The target is a putative anti-sigma regulatory factor from Roseiflexus, and the binder is an antibody Fv, with heavy chain HC and light chain LC. The site poses a mixed chemical problem. Greasy side chains and a tyrosine invite close, nonpolar packing, yet they sit among several histidines, arginines and aspartates, so a binder must fill the hydrophobic ground while placing its charges with care. Both the structures and the binding outcomes here come from computation, and nothing has been measured in the laboratory.

Target sequence: MHTFMPDTQHIHVASGYDVVLVRQHVRQMARESGFTLPLQARMTAVVSEIARMALDHHWNADFTFRRITHRGYNEIEVLCRSDCMRRDQESVAGLLHDVQALIGDGTLVVNQHIGQLTIRFHA

Starting binder: VH: QVQLLQSGAELVRPGASVTLSCKASGYTFTDYHIHWVKQTPVRGLDWIGAFSPQLGVAASNQKVKGRAILTADKSSSTAYMELRSLTSEDSAVYYCTRTNPKDYDPVWGTGTTVTVSS VL: DVLMTQTPLSLPVSLGGQASISCRSSQSLLGRYRYLSLEWYLQKPGQSPKLLIYKVSNRASGVPDRFSGSGSGTDFTLKISRVETEDLGVYYCFQSGYDYPTFGGGTKLEIK

Predicted structure:
């Protein structure tokens, strides 16, 4: 079957295999978007850690994936949304500490009051 | 009404391949994952893998790595599992199932019996 | 993979009696990667499996309160009070907290 990716894709993370699916999807998106192997690995590690945090802390989080094509480069955006995350400031702070070195040229934006993390990497 | 209707029984020779189908109805197909579970009298239930129609990716058990290919056709709301290089150990009933994480009300398919005989 | 060990393999009980089924995981199902992800299924003869218990102790919709689940860490128990003929079949525990979900080997409940 030939599958075209829609404008946005989403997955609910509630089980260990959901974390595996998130990891595999981000890696594939990064590869298809022309990311270097080191960049593929960094983005995959960041998003995988966020998904694992969401699972371990019962955030019941929804992940949304989007490719953004700019003039001269491609960008991948991942949104993680959870009502439970709004009230879990300590876990979010720990996550930021743990993944800060992996972000590099990318961004990780916390919008705590709506329970949202936004991750962006570009090639 | 949410239903998963599976294809009929298969009788196949060792070394062949088989493709099992799982047709979903009563819900938005791309909103949920389809899981495949093997059942034998000796080993009971054994998770094979999952496919996400939304993401177009699969995860599978190491025991069947490379032999099980999980796919779907969104236009027909049908999930597929192809098993390659069959042996007698693959003789089993195979279920597809859809899980809803919010309300913990999984829907199981009707099952497909695969018999691999020499 | 996380090994799920069920005991006993076969459990004969009298109608109206009590049954207790044990499930032990080779790794903890609580904590960091070990959230409560333990489920119990019943497969009646000739039927597909049906969910009985999720998150260790929550009954699925339509499951009578004579079914109860308990446990934590590596040790989990399903108890059935006042067993009825409709309870016959094979019971499986199941974990989905680790990357690859696994079932227990099953416990066949039989009426004597």
């Amino acid at each position: 079957m030939h599958t075209f990716m829609p404008d946005t894709q989403h997955i609910h993370v509630a089980s260990g295999y959901d974390v595996v699916l998130v990891r595999q999807h981000v890696r594939q998106m990064a590869r298809e978007s022309g990311f270097t192997l080191p960049l593929q690995a960094r983005m995959t590690a960041v998003v995988s850690e966020i998904a694992r945090m969401a699972l371990d802390h019962h955030w019941n989080a929804d992940f949304t994936f989007r490719r953004i094509t700019h003039r001269g480069y491609n960008e991948i955006e991942v949104l993680c949304r959870s009502d439970c995350m709004r009230r879990d400031q300590e876990s979010v702070a720990g996550l930021l500490h743990d993944v800060q070195a992996l972000i590099g040229d990318g961004t990780l934006v916390v919008n705590q009051h709506i329970g949202q993390l936004t991750i962006r990497f570009h090639a | 009404q949410v239903q998963l209707l599976q294809s009929g029984a298969e009788l196949v020779r060792p070394g062949a391949s088989v493709t099992l189908s799982c047709k979903a109805s009563g819900y938005t197909f791309t909103d949920y994952h389809i899981h495949w579970v093997k059942q034998t009298p000796v080993r009971g239930l054994d998770w094979i893998g999952a496919f996400s129609p939304q993401l177009g990716v699969a995860a599978s058990n190491q025991k069947v790595k490379g032999r099980a290919i999980l796919t779907a056709d969104k236009s027909s709301s049908t999930a597929y599992m192809e098993l390659r290089s069959l042996t007698s150990e693959d003789s089993a009933v195979y279920y597809c199932t859809r899980t809803n994480p919010k309300d913990y009300d999984p829907v199981w398919g009707t099952g497909t019996t695969v018999t691999v005989s020499s | 993979d996380v090994l799920m060990t069920q005991t006993p393999l076969s459990l004969p009980v009298s109608l109206g009696g009590q049954a207790s089924i044990s499930c032990r995981s080779s790794q903890s199902l609580l904590g960091r990667y070990r959230y409560l992800s333990l489920e119990w299924y019943l497969q009646k003869p000739g039927q597909s499996p049906k969910l009985l218990i999720y998150k260790v102790s929550n009954r699925a919709s339509g499951v009578p309160d004579r079914f109860s689940g308990s446990g934590s860490g590596t040790d989990f128990t399903l108890k059935i009070s006042r067993v009825e003929t409709e309870d016959l079949g094979v019971y499986y525990c199941f974990q989905s907290g680790y990357d690859y979900p696994t079932f227990g080997g099953g416990t066949k409940l039989e009426i004597k």

Residues are numbered sequentially along each chain. Each variant is compared with the incumbent, the best design so far. To practise, pause once the mutation and its old contacts are described, and predict the result.

### HC position 54, Q to K

Q54 lies in CDR-H2. Its side chain hydrogen-bonds to the backbone of the target's T8, its own backbone hydrogen-bonds to Q9, and it packs against Q9 and H10. The mutation swaps a neutral polar side chain for a positively charged one.

Of the two, the incumbent is predicted to be the better binder, by a wide margin, and it stays in place. K54 keeps only its packing on H10. Elsewhere, HC L55 loses contact with F65, and HC H35 loses its hydrogen bond to Y17. A likely reason is that a positive charge is a poor replacement for Q's hydrogen bonding beside a histidine.

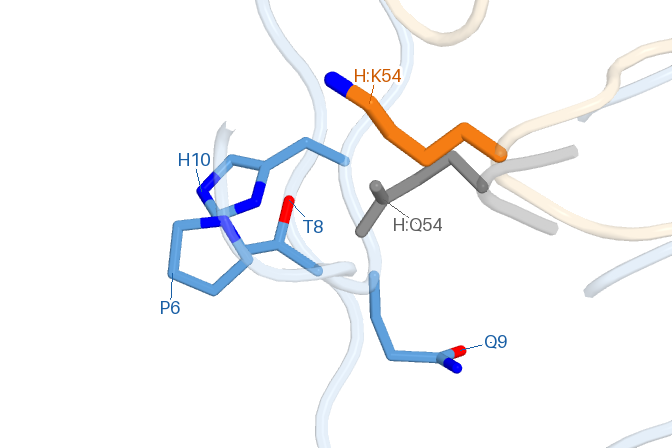
HC Q54K near target residues P6, T8, Q9 and H10, with the old side chain in gray, the new one in orange and the target in blue. Each close-up shows one of several predicted models, with close polar atoms joined by dashes; only those that persist from model to model count as bonds in the text.

### HC position 55, L to T

L55, the next residue in CDR-H2, is a hydrophobic anchor packed against the target's Q9, I11, H25 and F65. T is smaller and carries a hydroxyl group.

The predicted affinity is severely compromised, so L55 remains. T55 still reaches Q9, I11 and H25 but no longer touches F65. LC Y33 picks up packing on M53, which evidently does not compensate. The smaller, more polar side chain probably fills this greasy patch less well.

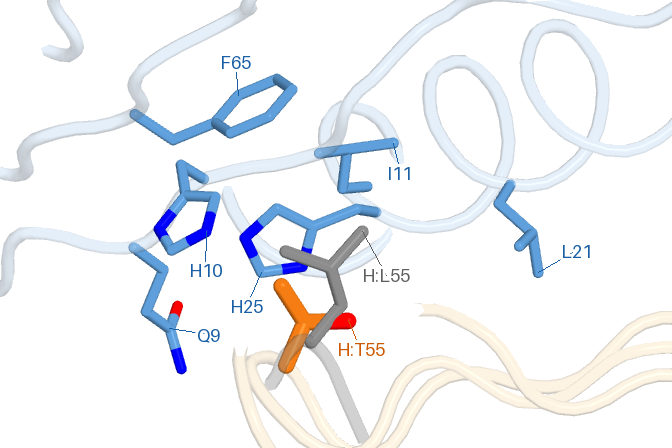
HC L55T with target residues Q9, H10, I11, L21, H25 and F65.

### LC position 99, D to E

D99 is in CDR-L3. It packs on the target's V20 and forms salt bridges with both R23 and R52. E has the same negative charge on a side chain one carbon longer.

Per the model, this mutation probably enhances recognition of the target, and the variant becomes the new incumbent. Yet E99 keeps the packing on V20 and the R23 salt bridge while losing the one to R52, and HC H35 loses its hydrogen bond to Y17. The contact list therefore does not explain the gain. It shows only that the retained negative charge still pairs with R23.

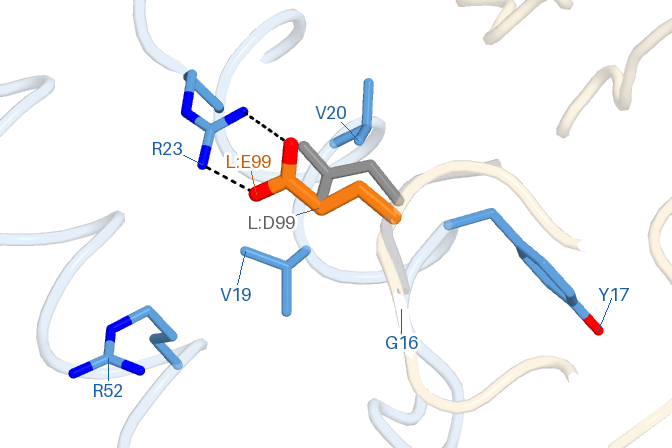
LC D99E with target residues G16, Y17, V19, V20, R23 and R52.

### LC position 32, R to G

R32, in CDR-L1, sits at the edge of the interface and makes only slight contact with the target's D56 and H57. G removes the side chain and its positive charge altogether.

All told, the variant is predicted to bind the target no differently, and the incumbent is kept. G32 forms a backbone-to-backbone hydrogen bond with D56, and its backbone also hydrogen-bonds to H58. HC L55 gains a backbone hydrogen bond to H25, while LC Y33 stops packing on D56. The new backbone bonds may offset the lost charge near D56.

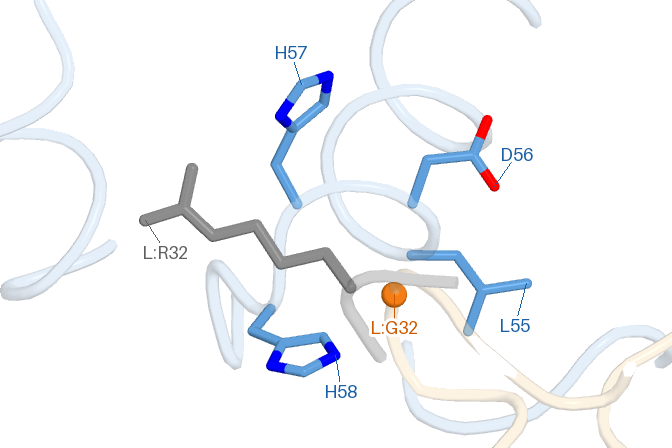
LC R32G with target residues L55, D56, H57 and H58, the old binder laid onto the new pose.

### HC position 101, P to E, with LC position 96, S to G

Two mutations arrive together. HC P101, in CDR-H3, packs on the target's H12 and A14. LC S96, in CDR-L3, shares a backbone-to-backbone hydrogen bond with G16.

Between incumbent and variant, the model strongly favors the incumbent as the better binder, and neither mutation is carried forward. E101 packs on A14 and S15 and hydrogen-bonds to Y17, but its negative charge lies close to that of D18. G96 keeps its bond to G16, and HC A59 loses its packing on L21. Repulsion between E101 and D18 is a plausible contributor, though the pairing leaves each mutation's share unknown.

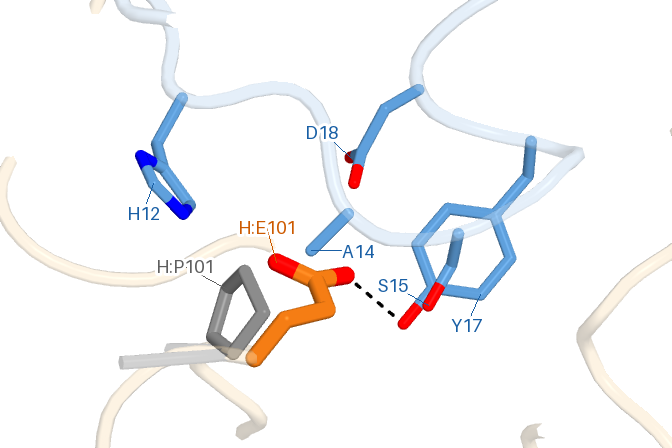
HC P101E with target residues H12, A14, S15, Y17 and D18.

### HC position 55, L to F

Position 55 is tested again, this time with a larger, aromatic side chain. In the incumbent, L55 packs on the target's Q9, I11, H25 and F65.

Predicted affinity is again severely compromised, and L55 stays. F55 gains packing on L21 but loses F65. Around it, HC H33, A50 and S52 gain contacts with Y17, while H33 leaves I11, H35 stops packing on Y17, and Q54 loses its backbone hydrogen bond to Q9. The bulkier ring probably fits less well here, since neighboring contacts shift along with it.

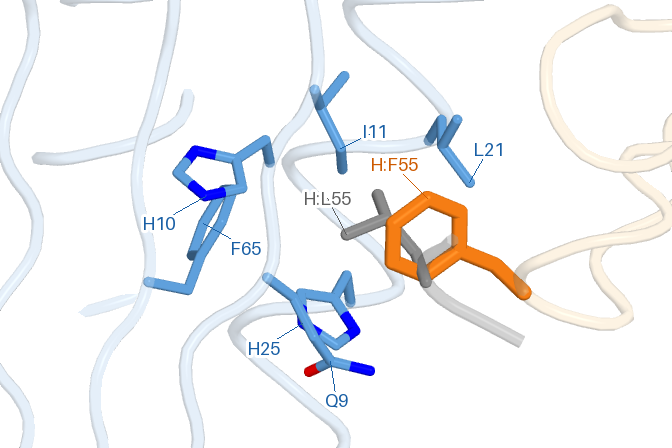
HC L55F with target residues Q9, H10, I11, L21, H25 and F65.

### LC position 32, R to F

R32, still in the incumbent with its slight contacts to D56 and H57, is now replaced by a large, uncharged aromatic residue.

Per the model, this mutation probably impairs recognition of the target, and heavily, so R32 remains. F32 only grazes H58. It has neither the positive charge of R near D56 nor the backbone hydrogen bonds seen with G, which may be why this swap costs so much more than the one to G.

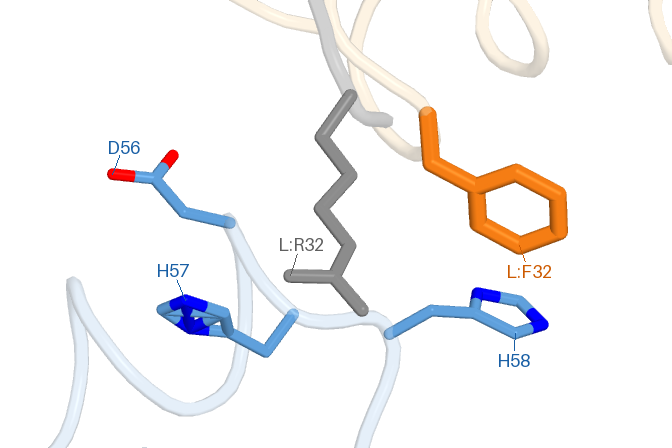
LC R32F with target residues D56, H57 and H58.

### HC position 102, K to R, with LC position 33, Y to L

HC K102, in CDR-H3, packs on the target's H12 and forms a salt bridge with D62. LC Y33, in CDR-L1, packs on D56 and H57. R preserves the positive charge at the first position, while L replaces an aromatic ring at the second.

All told, the double variant is predicted to bind the target more weakly, and the incumbent holds. R102 retains both old contacts and adds a hydrogen bond to H12, whereas L33 only brushes D56 and H57. The weaker light-chain contact is a possible cause, but the two effects cannot be separated.

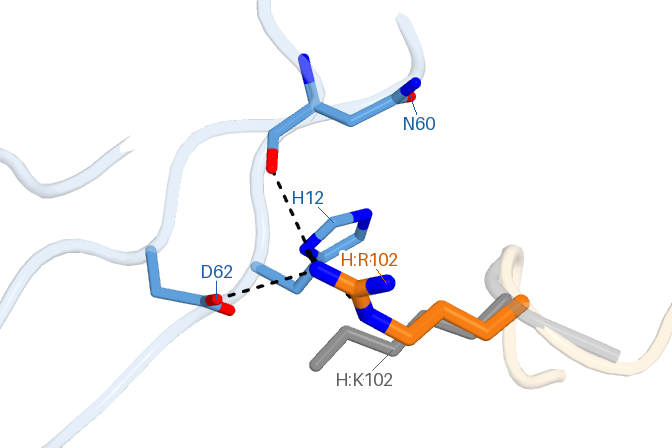
HC K102R with target residues H12, N60 and D62.

### HC position 52, S to G

S52, in CDR-H2, makes only slight contact with the target's L21. G takes away its small polar side chain.

Of the two, the incumbent is by far the better predicted binder, so S52 is retained. The model does not place G52 reliably against the target. So large a drop is not explained by the slight contact lost; the extra flexibility that G gives a loop is one possible reason.

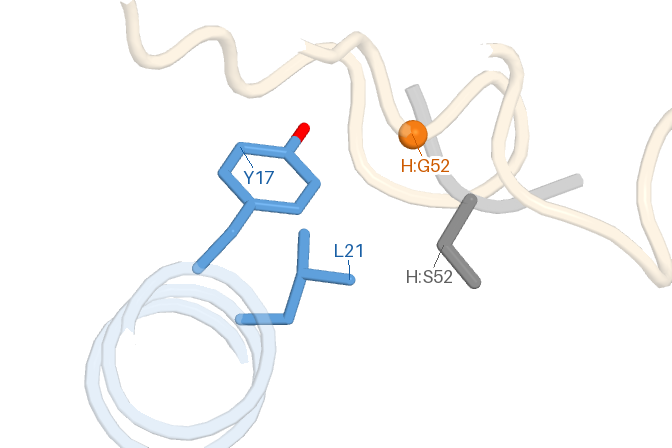
HC S52G with target residues Y17 and L21.

### HC position 102, K to Y, with LC position 99, E to D

HC K102 again starts with its packing on H12 and its salt bridge to D62. LC E99 packs on V20 and pairs with R23. The first mutation trades a charge for an aromatic ring with a hydroxyl; the second restores the starting residue.

Predicted affinity is compromised, and both incumbent residues stay. Y102 still packs on H12 and hydrogen-bonds to D62, D99 regains its second salt bridge, to R52, and LC R34 packs on H58. On paper little is lost, so the contacts do not explain the decline. It agrees with the earlier preference for E at LC 99, but Y102 may share the blame.

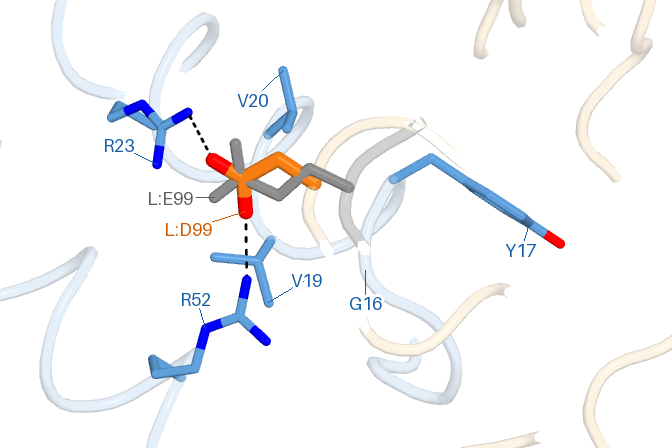
LC E99D with target residues G16, Y17, V19, V20, R23 and R52.

### HC position 54, Q to E

In the current incumbent, Q54 packs on the target's Q9 and H10, hydrogen-bonds to H10, and makes a backbone hydrogen bond to Q9. E is similar in size to Q but negatively charged.

Per the model, this mutation probably enhances recognition of the target, and E54 joins the incumbent. It keeps the backbone bond to Q9 and the packing there, and its side chain now hydrogen-bonds to the backbone of H10. HC L55 also gains a backbone hydrogen bond to H25. With K strongly disfavored here and E favored, a negative charge probably suits this histidine-containing edge better than a positive one.

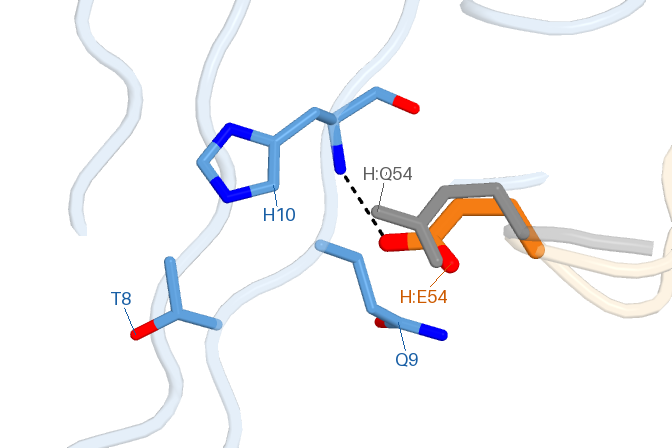
HC Q54E with target residues T8, Q9 and H10.

### HC position 57, V to I, with HC position 99, T to G

V57, in CDR-H2, packs on the target's L21, Q24 and H25. T99, in CDR-H3, lightly touches Y17. I enlarges the first side chain slightly; G eliminates the second.

All told, the double variant is predicted to bind the target much more weakly, and it is set aside. I57 loses Q24, and G99 has no steady contact. HC H33 gains packing and a hydrogen bond at D18, and A50 packs on Y17, but L55 loses both F65 and its backbone bond to H25, while A59 leaves V20. These losses may outweigh the gains, though which mutation causes them is unresolved.

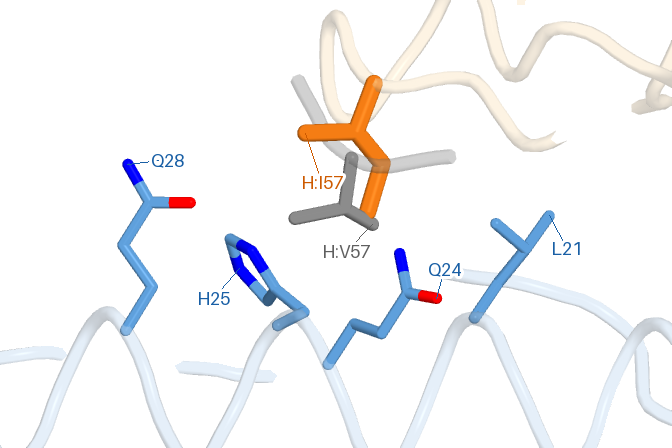
HC V57I with target residues L21, Q24, H25 and Q28.

### HC position 57, V to G

V57 is now changed alone, from the same contacts with L21, Q24 and H25. G removes its hydrophobic side chain entirely.

Of the pair, the incumbent is the better predicted binder by a large margin, and V57 is kept. G57 has no reliably modelled position at the interface. Losing the nonpolar side chain that covers L21 is the likely reason.

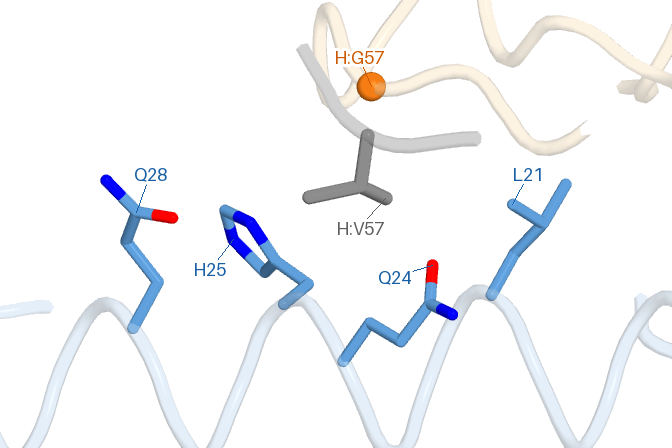
HC V57G with target residues L21, Q24, H25 and Q28.

### LC position 33, Y to N

Y33 of CDR-L1 packs on the target's H57 and H58 in the current incumbent. N is smaller, polar and not aromatic.

Predicted affinity is essentially unaltered, and the incumbent keeps Y33. N33 makes only slight contact with D56 and H57, but LC E99 gains a salt bridge with R52. That added charge pairing may balance the lost packing.

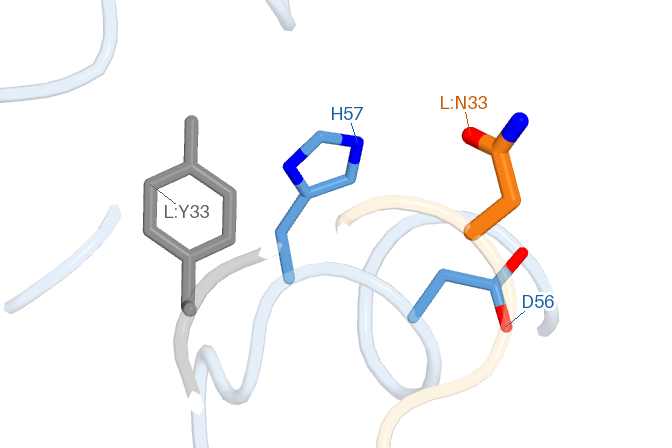
LC Y33N with target residues D56 and H57, the old binder laid onto the new pose.

### HC position 58, A to V

A58, in CDR-H2, lightly touches the target's L21 and Q24. V adds hydrophobic bulk.

Per the model, this mutation probably impairs recognition of the target, and severely, so A58 stays. V58 adds only a slight contact with V20, while HC L55 loses its backbone hydrogen bond to H25. The extra bulk may disturb the loop, but the contacts account for little of so large a drop.

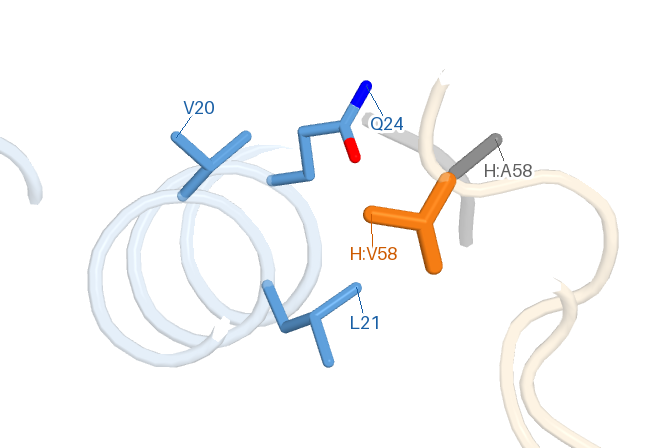
HC A58V with target residues V20, L21 and Q24.

### HC position 102, K to F, with LC position 97, G to A

HC K102 once more packs on H12 and pairs with D62. LC G97, in CDR-L3, makes slight contact with the target's G16 and L55. F exchanges charge for a nonpolar ring, and A adds a single methyl group.

All told, the double variant is predicted to bind the target more strongly, and both mutations enter the incumbent. F102 keeps the packing on H12 but gives up the D62 salt bridge, while A97 touches the same residues as before. HC H33 gains packing on Y17 and a hydrogen bond to D18, and S52 now packs on L21. Those gains may outweigh the lost salt bridge, but the credit cannot be divided between the two mutations.

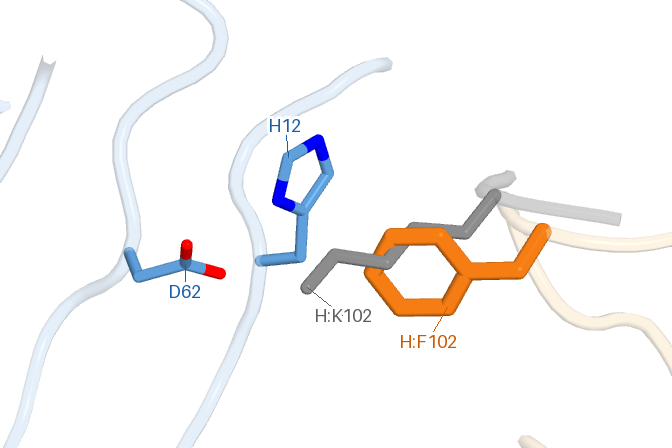
HC K102F with target residues H12 and D62.

### The final design

The last incumbent is the best design overall, predicted to bind far better than the starting binder. It carries HC Q54E and K102F, and LC G97A and D99E.

Final binder: VH: QVQLLQSGAELVRPGASVTLSCKASGYTFTDYHIHWVKQTPVRGLDWIGAFSPELGVAASNQKVKGRAILTADKSSSTAYMELRSLTSEDSAVYYCTRTNPFDYDPVWGTGTTVTVSS VL: DVLMTQTPLSLPVSLGGQASISCRSSQSLLGRYRYLSLEWYLQKPGQSPKLLIYKVSNRASGVPDRFSGSGSGTDFTLKISRVETEDLGVYYCFQSAYEYPTFGGGTKLEIK

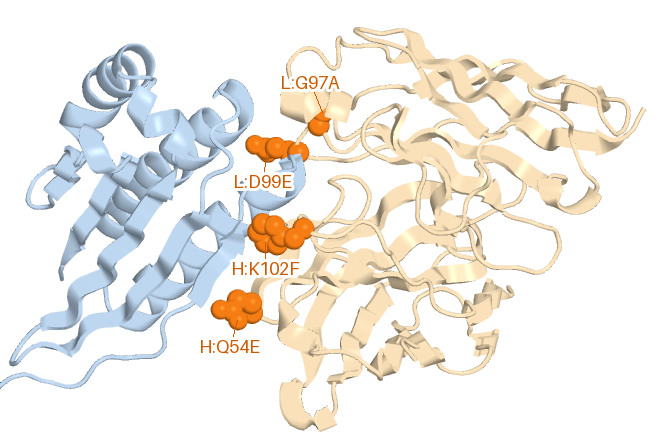
The whole final complex, with the target in pale blue, the binder in pale orange and the side chains that differ from the start as orange spheres.

### What this target wants from a binder

The predictions favor a closely fitted CDR-H2. HC 55 wants L, which packs on I11, H25 and F65; both the smaller, polar T and the larger F lose F65 and fare far worse. HC 57 wants a hydrophobic side chain over L21 and H25. G is strongly disfavored there, while I remains unsettled because it was tested alongside another mutation. S at 52 and A at 58 are also best left alone, even though their direct contacts are slight.

Charge matters at the edges. HC 54 favors E over Q, and Q over K, so a positive charge beside Q9 and H10 is one to avoid. LC 99 needs a negative charge facing R23, with E preferred to D, although the contacts do not show why.

Other lessons are less certain. At HC 102, F looks promising for packing on H12, but every change there came with a partner. P at HC 101 is the safer choice, since E brings a negative charge near D18, though that test was also paired. LC 32 tolerates G but not F, and LC 33 tolerates N, so the light chain's edge near D56 and H58 offers some freedom, but not for every side chain.